User: The target is a PemK/MazF family toxin from a type II toxin-antitoxin system of Erysipelotrichaceae, and the binder is a nanobody, numbered sequentially along its chain.

Target: MKVEKGQVVYLKTENKNGKGHIQMGRRPFLVVSNDIGNRFSEFAMVVPLTTKLKKLSQPTHVVIDYNNSMVICEQIFTIRQSDIVKIECKISEFQMKFVDECLKNALGVV

Starting nanobody: QVQLQESGGGLVQAGGSLRLSCAASGNPPPGIPWGWYRQAPGKEREFVAAIIGETNTIYADSVKGRFTISRDNAKNTVYLQMNSLKPEDTAVYYCASNSPKYWGQGTQVTVSS

Co-folded model of the target and the binder:
């Protein structure tokens, strides 16, 4: 499964009983890596989404039109694309512009 | 539910300035993008500028350095200061919030040479 920048995804998790059952994690993530990397790498970069709207003035936080979720751009994770169990939707390019600005703030780049 | 009302459009000579205002009936929270789009005759609507939170601003390359967006939370209003206007800036300017989800009616800006 190959992802695209701006997709909302869910990641697999293991049952804590140790039986190796693969389950869908409860937290959605937003794919923020570029599509060249997404196409040709086994990895992608993601940030978590939360419906707990705290610290909304922080320059690394932005609300998107997916379940009224806040994107936590300072929490950047590298994941294997094989760990993605569901692609839920893709946010608009306009919303992604706002996320990109928050990512720049999180990384200290212009 | 948010209702947006633009004002401040008009006719101006090239090189001049205008300030657009957008008043909101519902108060968009700080983390929700709030800003401006424009549509010139025969063209698609394009992004101009947005503010997220109190200070996090984003501009289209074509307006960067000339336009300034700001927000007055006490008045539930966002402003677009447009300086060094060019005929290419002629468009209907729309205020919008969220992804965008809520739109104003638009205000005409006409820049004559």

Where is the site?

Expert: It spans a target helix bearing F94, Q95, F98 and E101, a strand running from H61 to V63, and nearby loop residues such as L56, P59 and D65. Every structure and effect here is computed, not measured, from comparisons of predicted interfaces. Each variant is judged against the baseline, the best design so far.

User: What happens with I58Y and S99V?

Expert: Binder I58, in CDR2, rests on target F98 and E101. Binder S99, in CDR3, hydrogen-bonds to target D65 and touches Q95. The predicted effect is strongly negative, with no reliable placement of the nanobody. Tyrosine may crowd the helix, and valine lacks serine's hydroxyl, but either could be responsible.

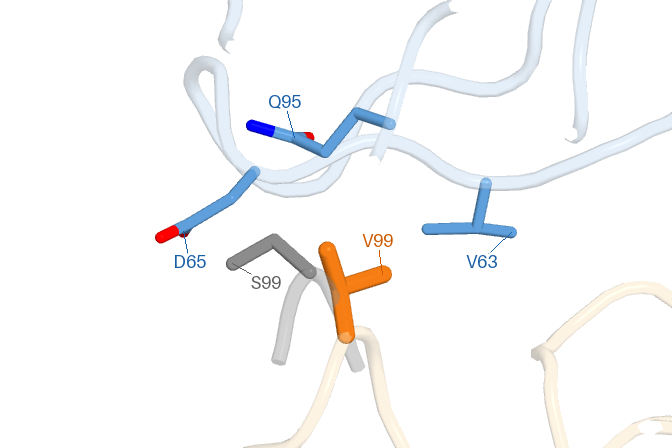
S99V beside target V63, D65 and Q95, with the old side chain gray, the new one orange and target residues blue. In every panel, a dashed line is a polar contact in that particular model; the text counts only contacts that most of the models share.

User: What about I32A with N98G?

Expert: Binder I32, in CDR1, lies against target V63, while binder N98, in CDR3, only grazes target F98. The predicted effect is positive, and this becomes the baseline. Alanine still reaches V63, glycine makes no consistent contact, and binder S99 loses its bond to target D65. The contacts do not explain the gain, though smaller residues might let the loops settle more easily.

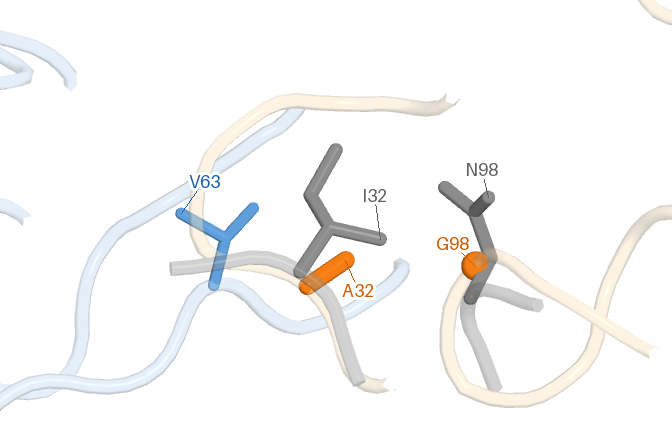
I32A and N98G, shown with target V63.

User: And P100L?

Expert: Binder P100, in CDR3, sits against target F94. The mutation has a negative predicted effect. Leucine touches the same ring, so the cost may lie in losing proline's restraint on the loop.

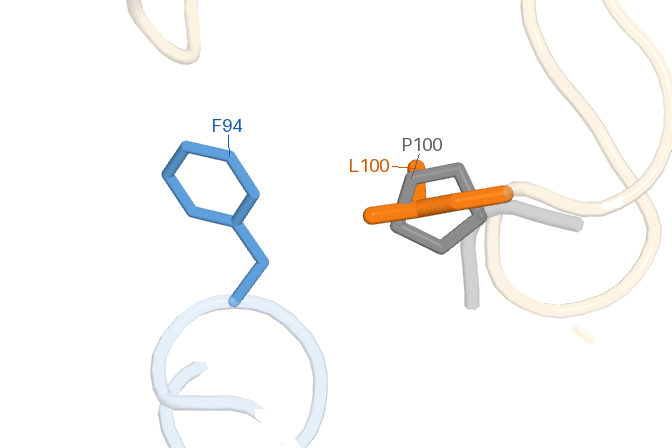
P100L beside target F94.

User: How do P30G, N56M and G98S fare together?

Expert: Binder P30, in CDR1, leans on target L56. Binder N56, in CDR2, now only brushes target P59, E101, C102 and N105, and binder G98 has no regular partner. The predicted effect is large and negative. Methionine reaches target C102 and binder S99 gains a backbone hydrogen bond to target S92, but G30 only skims target L56 and V63, and S98 stays unengaged. Losing proline's packing and stiffness may outweigh the new contacts, though no mutation is isolated.

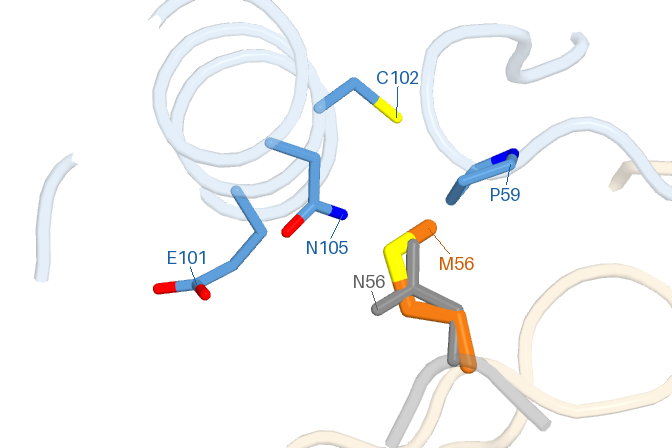
N56M among target P59, E101, C102 and N105.

User: What do G31K, P33M and S99Y do?

Expert: In CDR1, binder G31 forms a backbone-to-backbone hydrogen bond with target V63, and binder P33 contacts target V62 and F98. Binder S99 here bonds to the V63 backbone and touches target Q95. Their predicted effect is sharply negative, leaving the docking uncertain. All three add bulk near the target strand, which plausibly prevents a close approach.

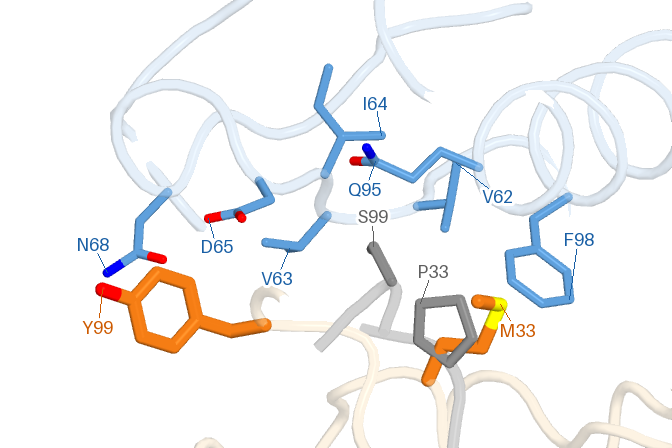
S99Y and P33M laid onto the earlier design's pose, near target V62, V63, D65, Q95 and F98.

User: And P33V by itself?

Expert: This replaces the binder proline lying against target V62 and F98. The predicted effect is strongly negative, and no dependable complex emerges. Valine is also nonpolar, so shape is the likelier issue: its branched side chain may not fit where the compact ring does.

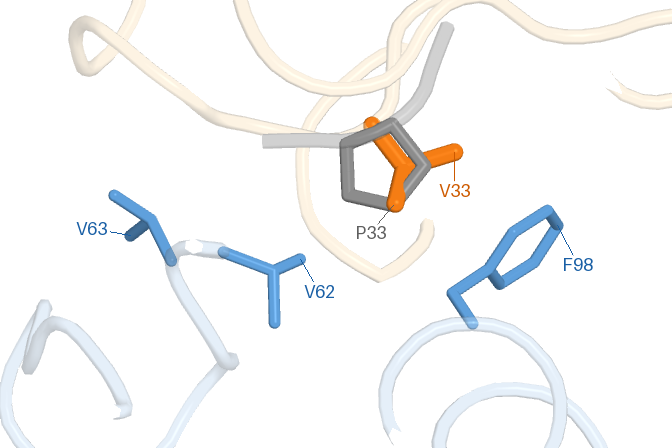
P33V with target V62, V63 and F98.

User: What comes of G31I plus G98S?

Expert: Binder G31 supplies the backbone bond to target V63, while binder G98 makes no lasting contact. The pair has a large negative predicted effect, with no convincing binding position. Glycine can adopt backbone angles that isoleucine cannot, which may matter for that bond, but G98S could contribute too.

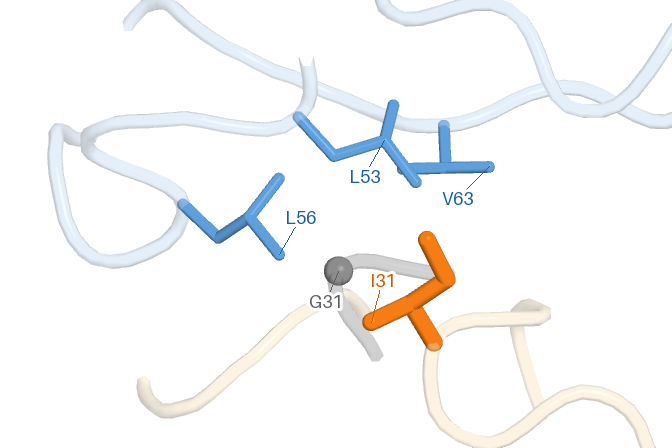
G31I near target L53, L56 and V63.

User: Suppose CDR1 takes P30L, G31S and A32R?

Expert: Binder P30 touches target L56, G31 bonds to the backbone of target V63, and A32 rests against V63. The predicted effect is heavily negative, and the nanobody's position is unresolved. The loop may be reshaped, or arginine may be too large and charged beside V63. Every variant replacing G31 has fared badly, though always with other mutations present.

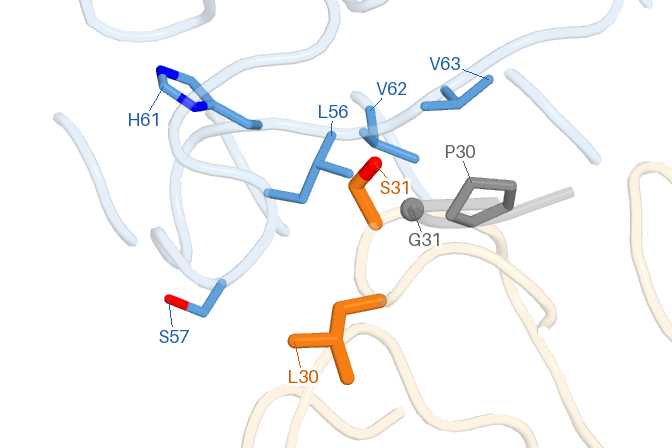
G31S and P30L alongside target L56, S57, H61, V62 and V63.

User: How about N56K, G98Y and K101V?

Expert: Binder N56 lightly touches target P59, E101, C102 and N105. In CDR3, binder G98 has no stable contact, and binder K101 grazes target D65. Here the predicted effect is strongly negative, without a trustworthy docked structure. Such faint contacts explain little, although tyrosine in place of glycine could distort CDR3.

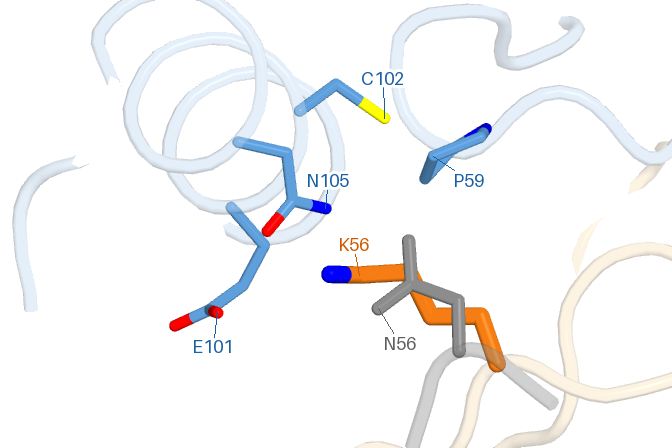
N56K near target P59, E101, C102 and N105.

User: And P30N, G31I and N56R?

Expert: These replace the binder proline on target L56, the glycine bonded to target V63, and the asparagine loosely facing target P59 and the helix. The predicted effect is negative by a wide margin, with no credible placement. Arginine might seem suited to target E101, but any benefit is hidden, perhaps by disruption of CDR1.

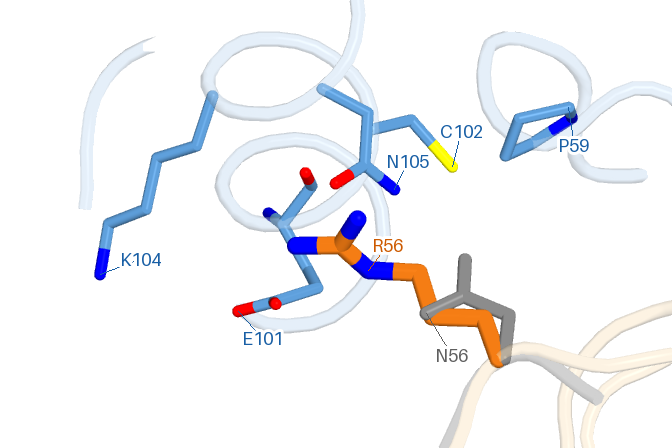
N56R laid onto the earlier design's pose, near target P59, E101, C102, K104 and N105.

User: What happens with W34L, I52N and I58L?

Expert: Binder W34, in CDR1, has no consistent target contact. In CDR2, binder I52 lies on target V62 and F98, and binder I58 on target F98 and E101. The predicted effect is positive, so all three enter the baseline.

N52 keeps isoleucine's contacts and adds a hydrogen bond to the target V63 backbone. L58 additionally reaches target K97, while L34 remains out of contact. The nanobody also shifts. Binder P29 meets target N68, binder A50 meets target F94, and binder E54 pairs its backbone with that of target L56. Meanwhile, binder P30 leaves target L56, P33 leaves target V62, and G31 gives up its bond to V63. Asparagine's amide may take over anchoring the strand, though the gain belongs to the trio.

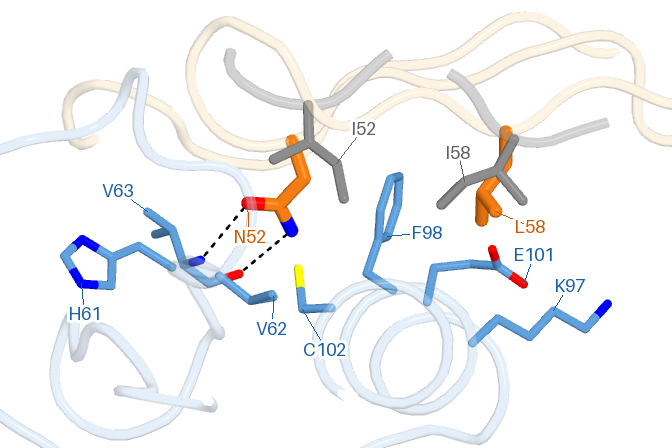
I52N and I58L with target V62, V63, K97, F98 and E101.

User: From there, what about P29L, A50E and N52F?

Expert: Binder P29, in CDR1, touches target N68. Binder A50, in CDR2, sits against target F94 and F98, and binder N52 contacts target V62 and F98 while bonding to V63. The predicted effect is strongly negative, and no arrangement is well supported. Glutamate would put a charge against two aromatic rings, and phenylalanine cannot make the amide's bond. Both are plausible causes.

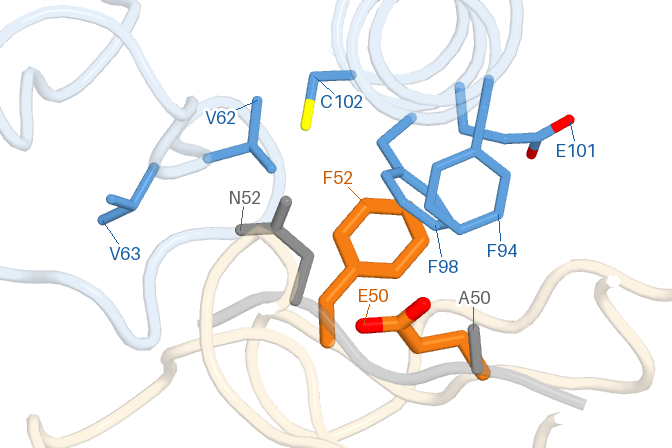
N52F and A50E near target V62, V63, F94 and F98.

User: How do I51M, N52Y and S99F compare?

Expert: Binder I51, in CDR2, just brushes target F98. Binder N52 holds target V62, F98 and the V63 backbone, and binder S99 again bonds to target D65. This variant's predicted effect is negative.

M51 makes no regular contact, Y52 touches target V62, F98 and C102, and F99 spreads over target V63, I64, D65 and Q95. Binder P33, Y37 and F47 gain contacts with the helix's phenylalanines, while P29 and A50 lose those with target N68 and F94. The hydrogen bonds from binder positions 52 and 99 vanish, as does one from binder T55 to the target S57 backbone. The extra packing apparently fails to compensate.

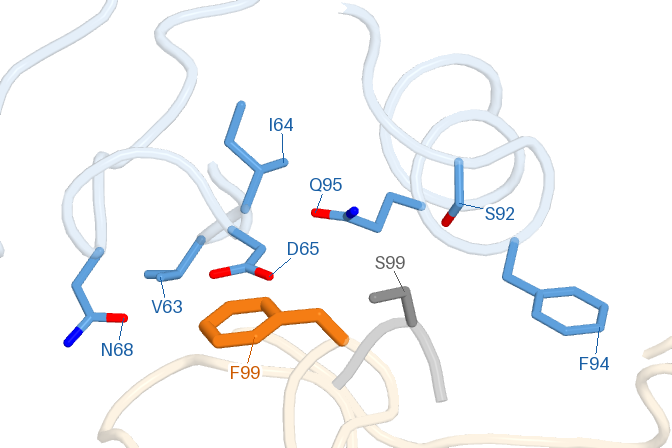
S99F with target V63, I64, D65 and Q95.

User: What does P100L do on this baseline?

Expert: Binder P100 now has no persistent target contact. The predicted effect is negative again. Leucine finds no partner either, although binder P33 gains contact with target V63. A cost in both poses suggests that this proline helps shape CDR3.

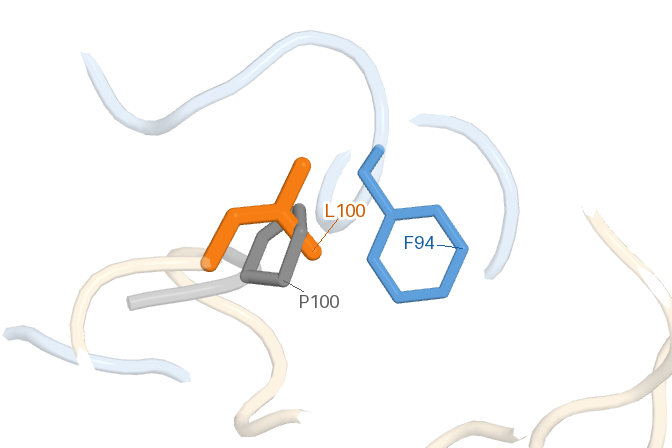
P100L shown with target F94.

User: And N52D with L58K?

Expert: Binder N52 donates its hydrogen bond to the target V63 backbone beside V62 and F98, and binder L58 lies along target K97, F98 and E101. Together they have a large negative predicted effect, and the docking becomes unreliable. Aspartate cannot normally donate that bond, and both mutations bring charge close to F98. Their separate costs are unknown.

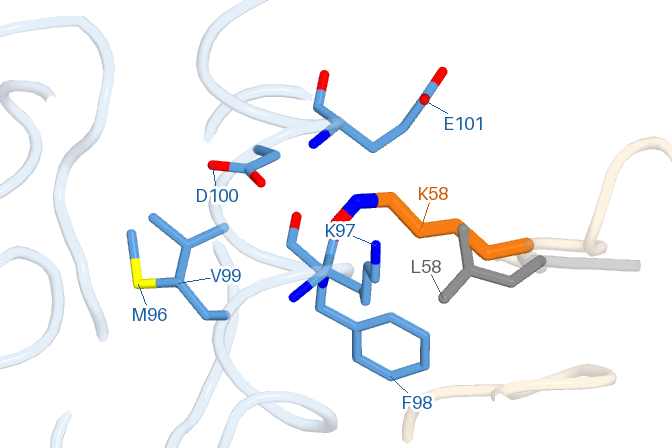
L58K near target K97, F98 and E101.

User: What about P33A?

Expert: Binder P33 now only skims target V63, F94 and F98. The predicted effect is positive, and the mutation is kept. Alanine lightly touches F94 and F98, so added contact is not the explanation. Given the valine and methionine variants, this position may simply favor a compact residue, though those were modelled on an earlier baseline.

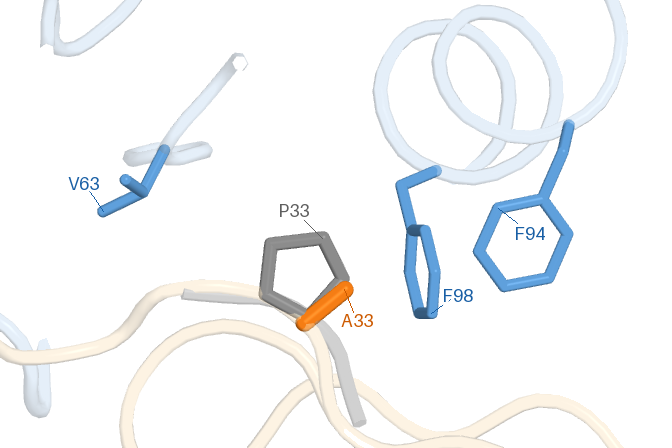
P33A with target V63, F94 and F98.

User: Which design is best overall?

Expert: It carries I32A, P33A, W34L, I52N, I58L and N98G. Its predicted effect relative to the start is strongly positive, though the modelled interface is only moderately certain, and real binding is unknown.

Final nanobody: QVQLQESGGGLVQAGGSLRLSCAASGNPPPGAALGWYRQAPGKEREFVAAINGETNTLYADSVKGRFTISRDNAKNTVYLQMNSLKPEDTAVYYCASGSPKYWGQGTQVTVSS

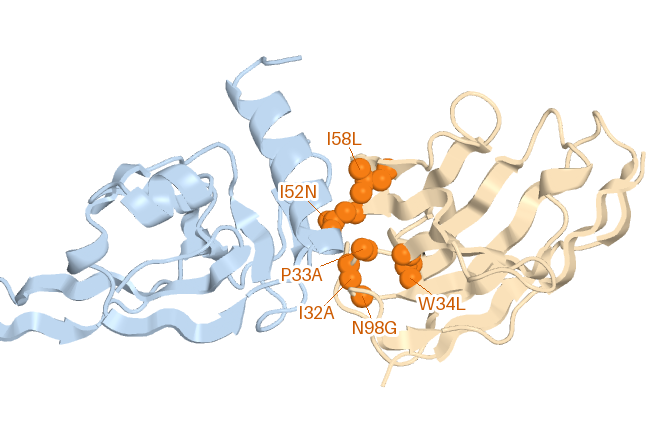
The final complex, with the target pale blue, the binder pale orange and side chains that differ from the start as orange spheres.

User: So what does this target want from a binder?

Expert: The predictions favor nonpolar cover for target F94 and F98, provided by binder framework residue F47, a small A50 and an aliphatic L58. Beside that patch, they favor hydrogen bonds to the target backbone, mostly from CDR2: binder N52 to target V63, E54 to L56, T55 to S57 and N56 to H61. A neutral amide suits position 52, and a small hydroxyl at binder position 99 reaches target D65.

Binder P29 and P30 touch target N68 and L53. Around them, the predictions favor compact residues at binder positions 31 to 33, glycine at 98 and proline at 100. They disfavor added bulk in CDR1, charges against the aromatic patch, and trading hydrogen bonds for larger hydrophobic groups. Most of these cautions rest on combined mutations, and only the preferences at positions 33 and 100 come from single changes.